# Mutating an antibody Fv at its interface with Tsr0549

The starting design is an antibody Fv set against a largely β-strand face of Tsr0549, a protein from Thermosynechococcus.

Target: MSIQLSKRRECGGTWVVDVDLGRSPTAEELATLAQRYGGRCRQFQQLVWLDLPSGRITASLRLSRLTMRLGDKTLEAAIIADLQQLAEGAVVTCGMDV

Starting design: VH: QVQLQESGPGLVKPSETLSLTCTVSGGSVSNDFQFNGWIRQPPGKGLEWIGSIVAGFILLYNPSLKSRVTISVDTSKNQFSLKMNSMTAADTAVYYCARLGITFLDDSSDDPDLEFDYWGQGTLVTVSS VL: QSALTQPPSVSGAPGQRVAISCTGSSANPGAFTDFHWYQQLPRTAPKLLIYGKDKRASGVPDRFSGSQSGTSASLVITGLQPEDEADYFCQSYDNSIDSFVFGTGTKVTVL

In silico complex, binder last:
Amino acid sequence: MSIQLSKRRECGGTWVVDVDLGRSPTAEELATLAQRYGGRCRQFQQLVWLDLPSGRITASLRLSRLTMRLGDKTLEAAIIADLQQLAEGAVVTCGMDV
Amino acid sequence: QVQLQESGPGLVKPSETLSLTCTVSGGSVSNDFQFNGWIRQPPGKGLEWIGSIVAGFILLYNPSLKSRVTISVDTSKNQFSLKMNSMTAADTAVYYCARLGITFLDDSSDDPDLEFDYWGQGTLVTVSS
Amino acid sequence: QSALTQPPSVSGAPGQRVAISCTGSSANPGAFTDFHWYQQLPRTAPKLLIYGKDKRASGVPDRFSGSQSGTSASLVITGLQPEDEADYFCQSYDNSIDSFVFGTGTKVTVL
Repeated sequence: MSIQLSKRRECGGTWVVDVDLGRSPTAEELATLAQRYGGRCRQFQQLVWLDLPSGRITASLRLSRLTMRLGDKTLEAAIIADLQQLAEGAVVTCGMDV
Repeated sequence: QVQLQESGPGLVKPSETLSLTCTVSGGSVSNDFQFNGWIRQPPGKGLEWIGSIVAGFILLYNPSLKSRVTISVDTSKNQFSLKMNSMTAADTAVYYCARLGITFLDDSSDDPDLEFDYWGQGTLVTVSS
Repeated sequence: QSALTQPPSVSGAPGQRVAISCTGSSANPGAFTDFHWYQQLPRTAPKLLIYGKDKRASGVPDRFSGSQSGTSASLVITGLQPEDEADYFCQSYDNSIDSFVFGTGTKVTVL
């Protein structure tokens, strides 16, 4: 399932990207994403914040939407690609004997 | 510096829907670390949390009220709103909008501090019998 | 069912010490986050007084202090002043019901 994107510029020049994954992310998926980019997760109930070196991602474990506030376009593009793969559910079902 | 101001009708008929709006100044309704929400207080009684919105899209509701409550945001006006269906005399109260801040402790495994640091003046809503 | 219980009232003369208890009713003492306290003067909105168990909010006199042990918290006012006559509420988040919860409230009367 393809992600849907909406991009806008906030006061102060920060790009904001809203991403719809088509499903809610898991805490493990968000933690893996944070670790890949040298960040950390903080969580309260369904809310998860990914604190990254160049910005922050705000997500929910119960909603398909998340918001990215990143100051690095290369990092943004890399994370969008990872989110697209996550939304497609990078499924390894080939060779299953059942 | 952050200020919250409630607006809406002070009188609601039984079975009708309450509609209140909170206007925020000195801050943003879509802030990632702040819950913008509603708390009520019946005359001479305690406080009850109704619900909150975080980051402009993440909704938390008091489970006991969830079936009757809708919270929404209008970022262009820097406002958030409460609708509460099926009002009864038991819903007569002062309604506050409030902001809750999230503070994570140095130890990342601990729950954050969650306190309501800014409150509106409150608006009395009377449900006529 | 999770609720925060406070005494309905306490009283003291000026200069005395009063204490207000706040107790979670949940069977799971780990269900509650840190406790916070609010002062509500007559006909006004609540104001944050103590947060994170024992930290005073900006502008709060040091005669106000808070403490917490397990699911029980206490607000202590030393050197009670006439302007301290108000309602006081504790607050926490109850993870067992996914809700912010407030105490039943305590009226402090200065004699």

All structures and binding outcomes here are computed rather than measured. Numbering runs sequentially along each chain.

Hydrophobic side chains from all three VH CDRs cover the target's Phe44, Leu47 and Trp49. Beside them, VH Asp32 forms salt bridges with target Arg56 and Arg69 and hydrogen bonds with Thr58 and, through a backbone group, Trp49. VL Tyr93 and Asn95 meet target Gln45. Each candidate is built on, and compared with, the best so far, called the working design.

## VH F35L and S108K

Computed binding for this pair is essentially unaltered. VH Phe35 rests on target Phe44 and Leu47, whereas the smaller leucine holds neither. Position 108 has no lasting contact as serine or lysine. The Phe35 contacts seem dispensable, and the starting design stays.

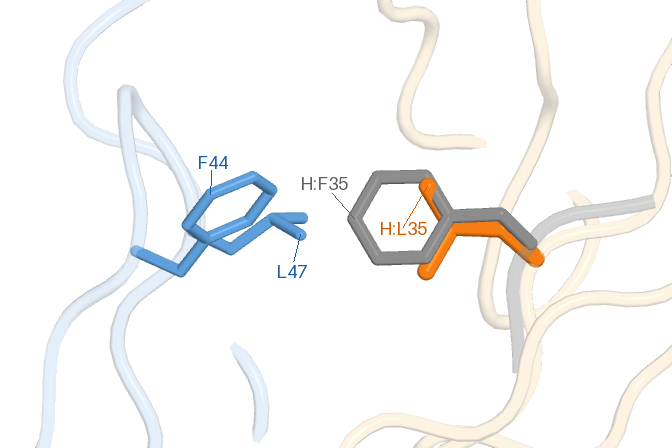
VH F35L beside target Phe44 and Leu47, with the old side chain gray, the new one orange and target residues blue. In every panel, a dashed line is a polar contact in that particular model; the description keeps to bonds found in a majority of the models.

## VH V54D and S108D

The predicted effect on affinity is detrimental. VH Val54 lies against target Leu47, a contact aspartate loses, while Asp108 only grazes target Arg40. The Fv shifts, and VH Asp32 loses its Arg56 salt bridge and Trp49 hydrogen bond. A charge beside a hydrophobic patch is a plausible cause, though neither mutation is tested alone. Both are dropped.

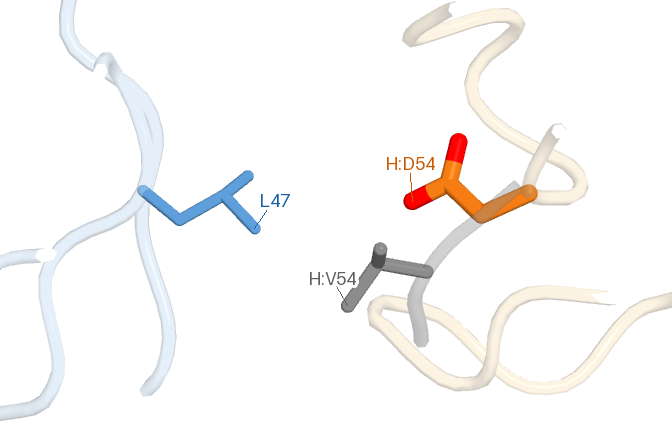
VH V54D with target Leu47.

## VH F35W

The model suggests that F35W leaves affinity about where it was. Tryptophan covers target Phe44 and Leu47, as phenylalanine does. With smaller and larger residues both tolerated, this CDR-H1 position looks permissive. Phe35 stays.

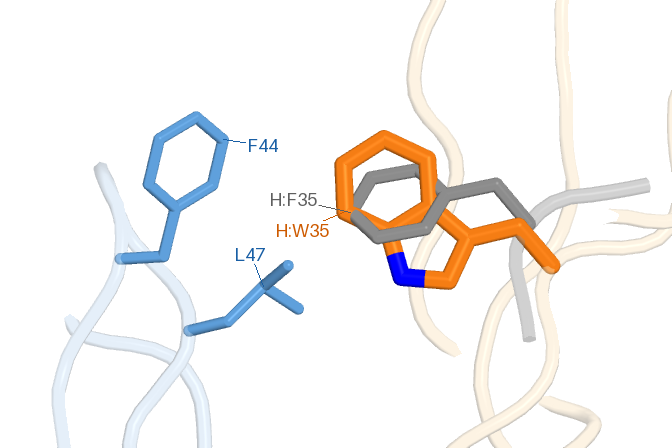
VH F35W with target Phe44 and Leu47.

## VH G56L and L105G

Computed binding is tighter with these mutations. In CDR-H2, Leu56 brushes target Arg8, where glycine made no contact. In CDR-H3, Gly105 gives up leucine's marginal touch on target Arg42, and neighboring VH Asp106 gains a backbone hydrogen bond to Arg40. Glycine may let the loop settle differently, but the credit cannot be divided. Both enter the working design.

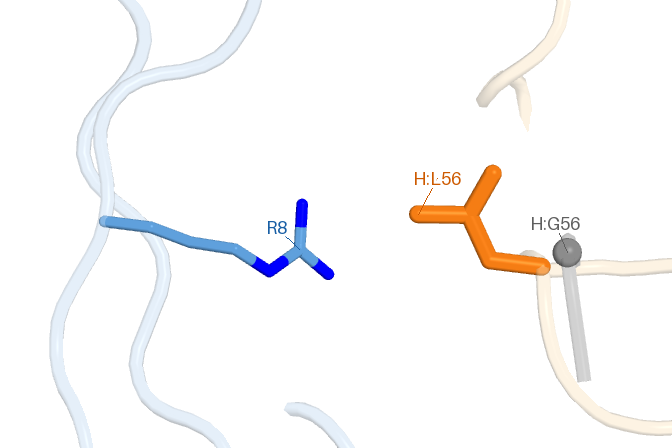
VH G56L with target Arg8.

## VH F33Y

The expected effect on affinity is beneficial. Tyrosine preserves the ring's packing against target Trp49 and Arg56 and adds a hydrogen bond to Asp51. VH Gly105 also gains a backbone hydrogen bond to Arg42. The likely advantage is a hydroxyl that finds a polar partner without disturbing the ring. Tyr33 is carried forward.

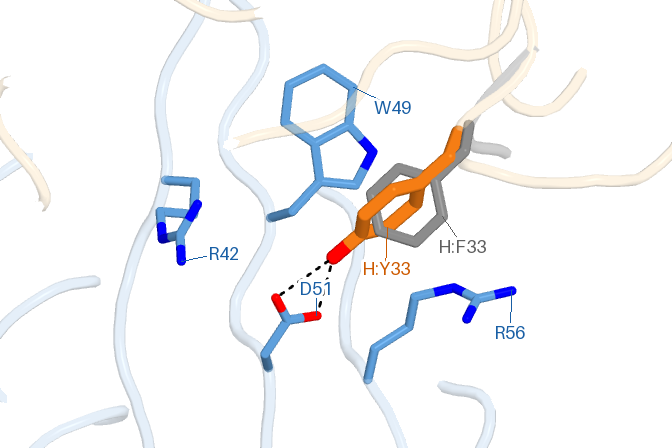
VH F33Y with target Arg42, Trp49, Asp51 and Arg56.

## VH L60F

The model suggests that L60F lowers affinity. VH Leu60 sits on target Leu47, but phenylalanine lies against Phe44, Gln45 and Gln46 instead, and VH Ile102 loses Phe44. The larger ring may crowd its neighbors, so touching more of the target need not mean fitting it better. Leu60 stays.

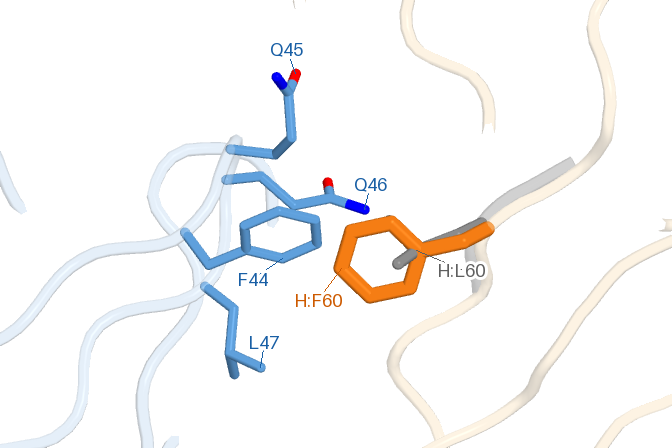
VH L60F with target Phe44, Gln45, Gln46 and Leu47.

## VH A55H and VL D98E

Computed binding is weaker for this combination. VH His55 keeps alanine's contact with target Thr58 and adds packing and a hydrogen bond to Thr67, while VH Asp32 stops packing against Thr58. VL Glu98 rests on target Gln45, as aspartate does. Crowding near Thr58 is possible, but this candidate cannot separate the mutations and is set aside.

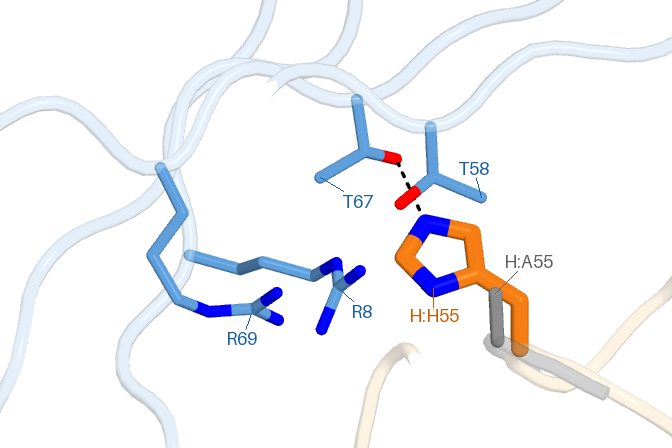
VH A55H with target Arg8, Thr58, Thr67 and Arg69.

## VH A55H

Alone, A55H has a strongly detrimental predicted effect on affinity. Histidine again reaches target Thr58 and Thr67, now hydrogen-bonding to Arg69, a salt-bridge partner of VH Asp32. Asp32 again loses its packing on Thr58. A bulky ring probably intrudes on this polar network, at a cost the new hydrogen bond does not repay. Ala55 stays.

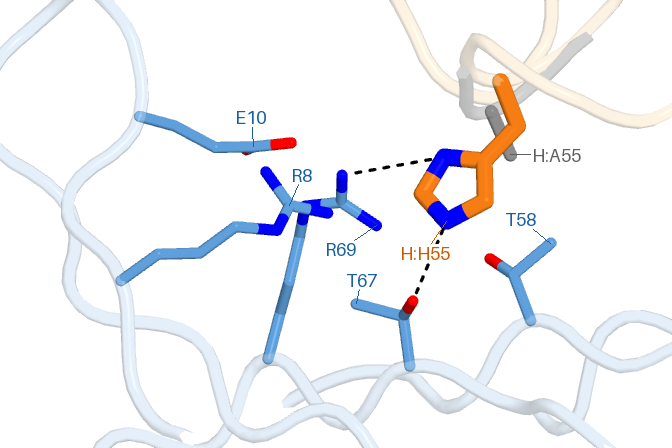
VH A55H with target Thr58, Thr67 and Arg69.

## VH F57Y

The model suggests that F57Y leaves affinity roughly unchanged. Either ring lies against target Leu63 and Arg65, and tyrosine adds a hydrogen bond to Thr67. Such a bond may merely replace one the hydroxyl would make with water. The working design keeps Phe57.

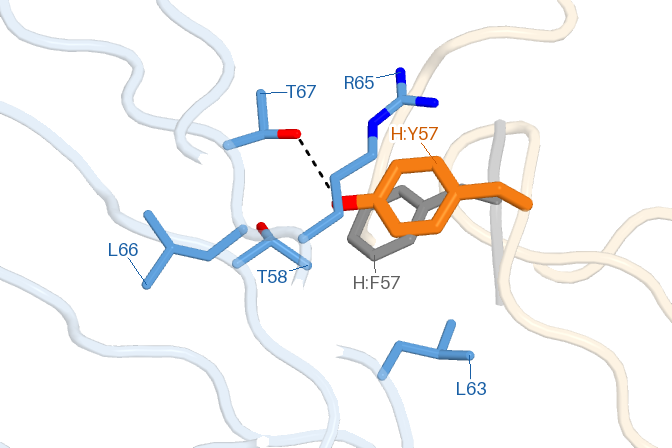
VH F57Y with target Leu63, Arg65 and Thr67.

## VH G105Y

Computed binding is about the same with G105Y. Glycine's backbone hydrogen bond to target Arg42 disappears, and tyrosine only skims that residue. Neither the bond nor glycine's flexibility appears essential. Gly105 remains.

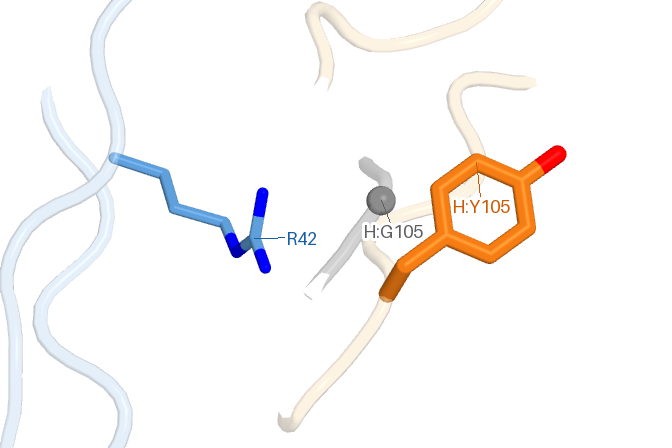
VH G105Y with target Arg42.

## VL D98G

No appreciable effect on affinity is expected. Removing this CDR-L3 side chain ends its contact with target Gln45, and VL Tyr93 loses a hydrogen bond to the same residue. Aspartate seems to contribute little here, but the working design is unchanged.

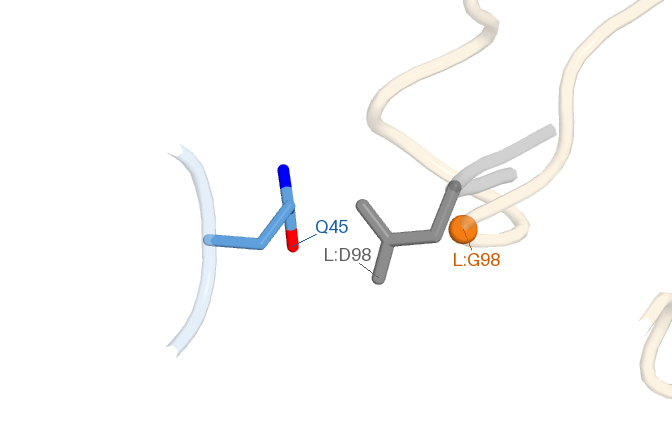
VL D98G with target Gln45.

## VH D106V

The model suggests that D106V leaves affinity near its previous level. Valine makes no lasting contact, and the backbone hydrogen bond to target Arg40 goes. That casts doubt on this bond as the source of the earlier gain from G56L and L105G. Asp106 stays.

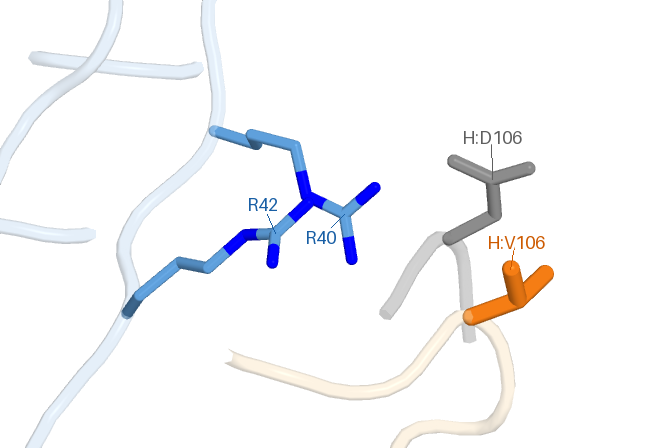
VH D106V with target Arg40 and Arg42.

## VH Y33L and L56F

Computed binding weakens with this pair. Leu33 still touches target Trp49 and Arg56 but cannot hydrogen-bond to Asp51. Phe56 settles against target Arg8 and Arg65, where leucine only brushes Arg8 and Glu10. Losing tyrosine's ring and hydroxyl is a reasonable explanation, although Phe56 may share the blame. Neither is kept.

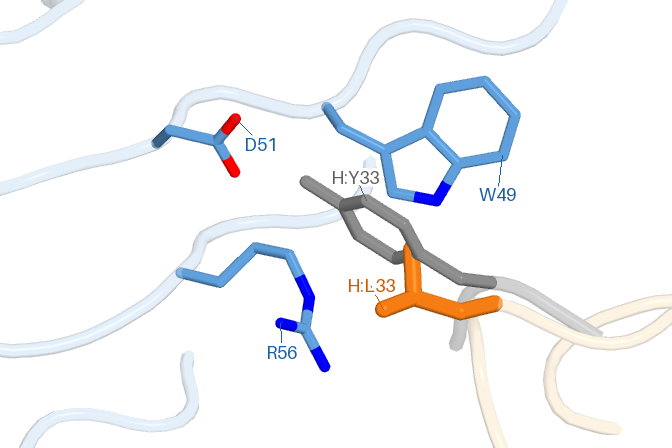
VH Y33L with target Trp49, Asp51 and Arg56.

## VH L56F and I58L

The predicted effect on affinity is severely detrimental. Phe56 leans on target Arg65, while Leu58 keeps isoleucine's contacts with Gln46 and Leu47 but loses Ser60. The Fv moves, breaking the VH Asp32 links to Arg56 and Trp49. Reshaping CDR-H2 may pull that anchor out of place. Both Phe56 candidates fare worse, but neither isolates it, and the working design stands.

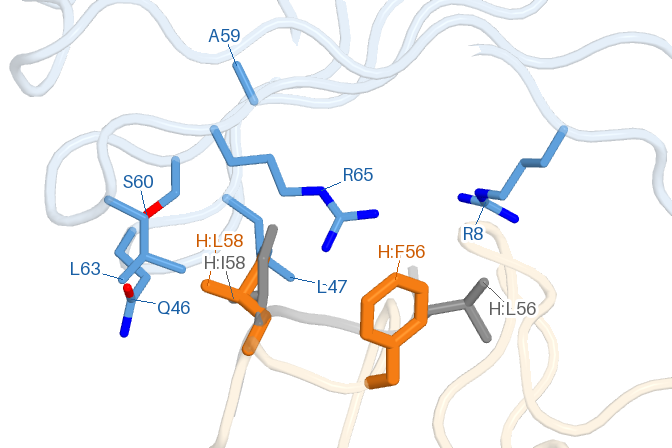
VH I58L and L56F with target Arg8, Gln46, Leu47, Ser60 and Arg65.

## VL D98E

The model suggests that D98E alone raises affinity. Aspartate rests on target Gln45, whereas glutamate, one methylene longer, forms a salt bridge with Arg62 in a target loop. Reach probably matters, since the shorter acid does about as well as glycine. This also points to A55H as the liability in their earlier pairing. Glu98 joins the working design.

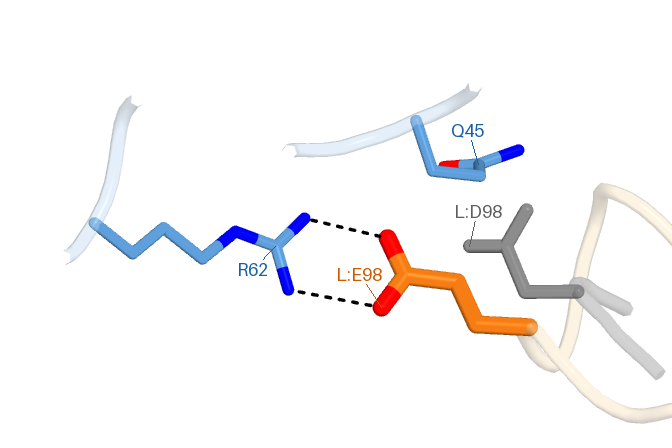
VL D98E with target Gln45 and Arg62.

## VH I58V

Computed binding is little altered by I58V. Valine retains target Gln46 and Leu47 and gives up Ser60, so losing Ser60 is unlikely by itself to explain the result for L56F with I58L. Valine shares isoleucine's β-branching, which may help preserve the fit. Ile58 stays.

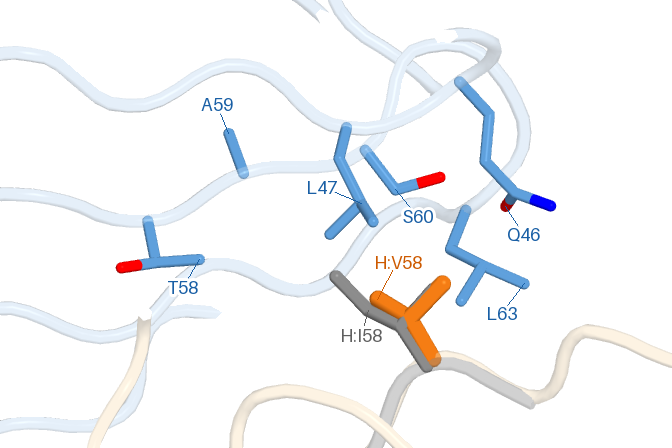
VH I58V with target Gln46, Leu47 and Ser60.

## The final design

The best design overall carries VH F33Y, G56L and L105G with VL D98E. It is predicted to bind far better than the starting design, and its interface is modelled with confidence.

Final design: VH: QVQLQESGPGLVKPSETLSLTCTVSGGSVSNDYQFNGWIRQPPGKGLEWIGSIVALFILLYNPSLKSRVTISVDTSKNQFSLKMNSMTAADTAVYYCARLGITFGDDSSDDPDLEFDYWGQGTLVTVSS VL: QSALTQPPSVSGAPGQRVAISCTGSSANPGAFTDFHWYQQLPRTAPKLLIYGKDKRASGVPDRFSGSQSGTSASLVITGLQPEDEADYFCQSYDNSIESFVFGTGTKVTVL

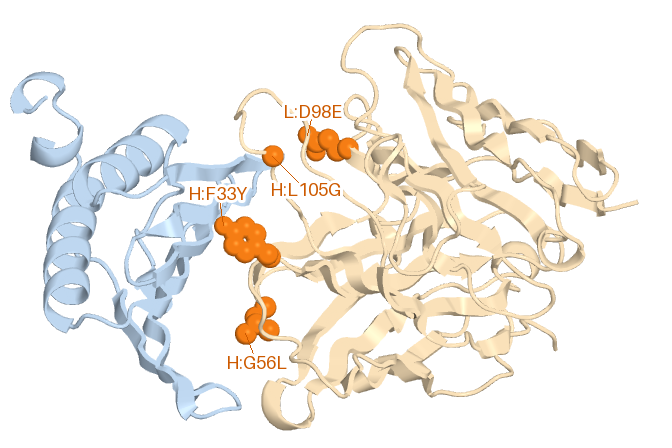
The whole final complex, with the target pale blue, the binder pale orange and side chains that differ from the start as orange spheres.

## What Tsr0549 wants from a binder

The predictions favor hydrophobic cover over target Phe44, Leu47 and Trp49. Aliphatic residues at VH 54, 58 and 60 surround Leu47, while VH Ile102, Phe104 and Leu114 and VL Tyr93 cover the Phe44 and Trp49 area. Either phenylalanine or tyrosine at VH 57 suits target Leu63 and Arg65.

Around this patch, they favor well-placed polar groups: tyrosine at VH 33 for target Asp51, and glutamate at VL 98 for Arg62. VH Asp32 appears to anchor the Fv at Arg56 and Arg69. It is never mutated, but both candidates that shift the Fv and break its Arg56 salt bridge have weaker predicted binding.

The predictions also favor keeping VH 55 small and leucine at VH 60, avoiding histidine and phenylalanine there, respectively. Evidence against aspartate at VH 54, phenylalanine at 56 and leucine at 33 or 58 comes only from paired mutations, as does the support for Leu56 with Gly105. VH 35, 105 and 106 tolerate the changes tried. Throughout, an added contact seems most useful when it leaves the existing fit intact.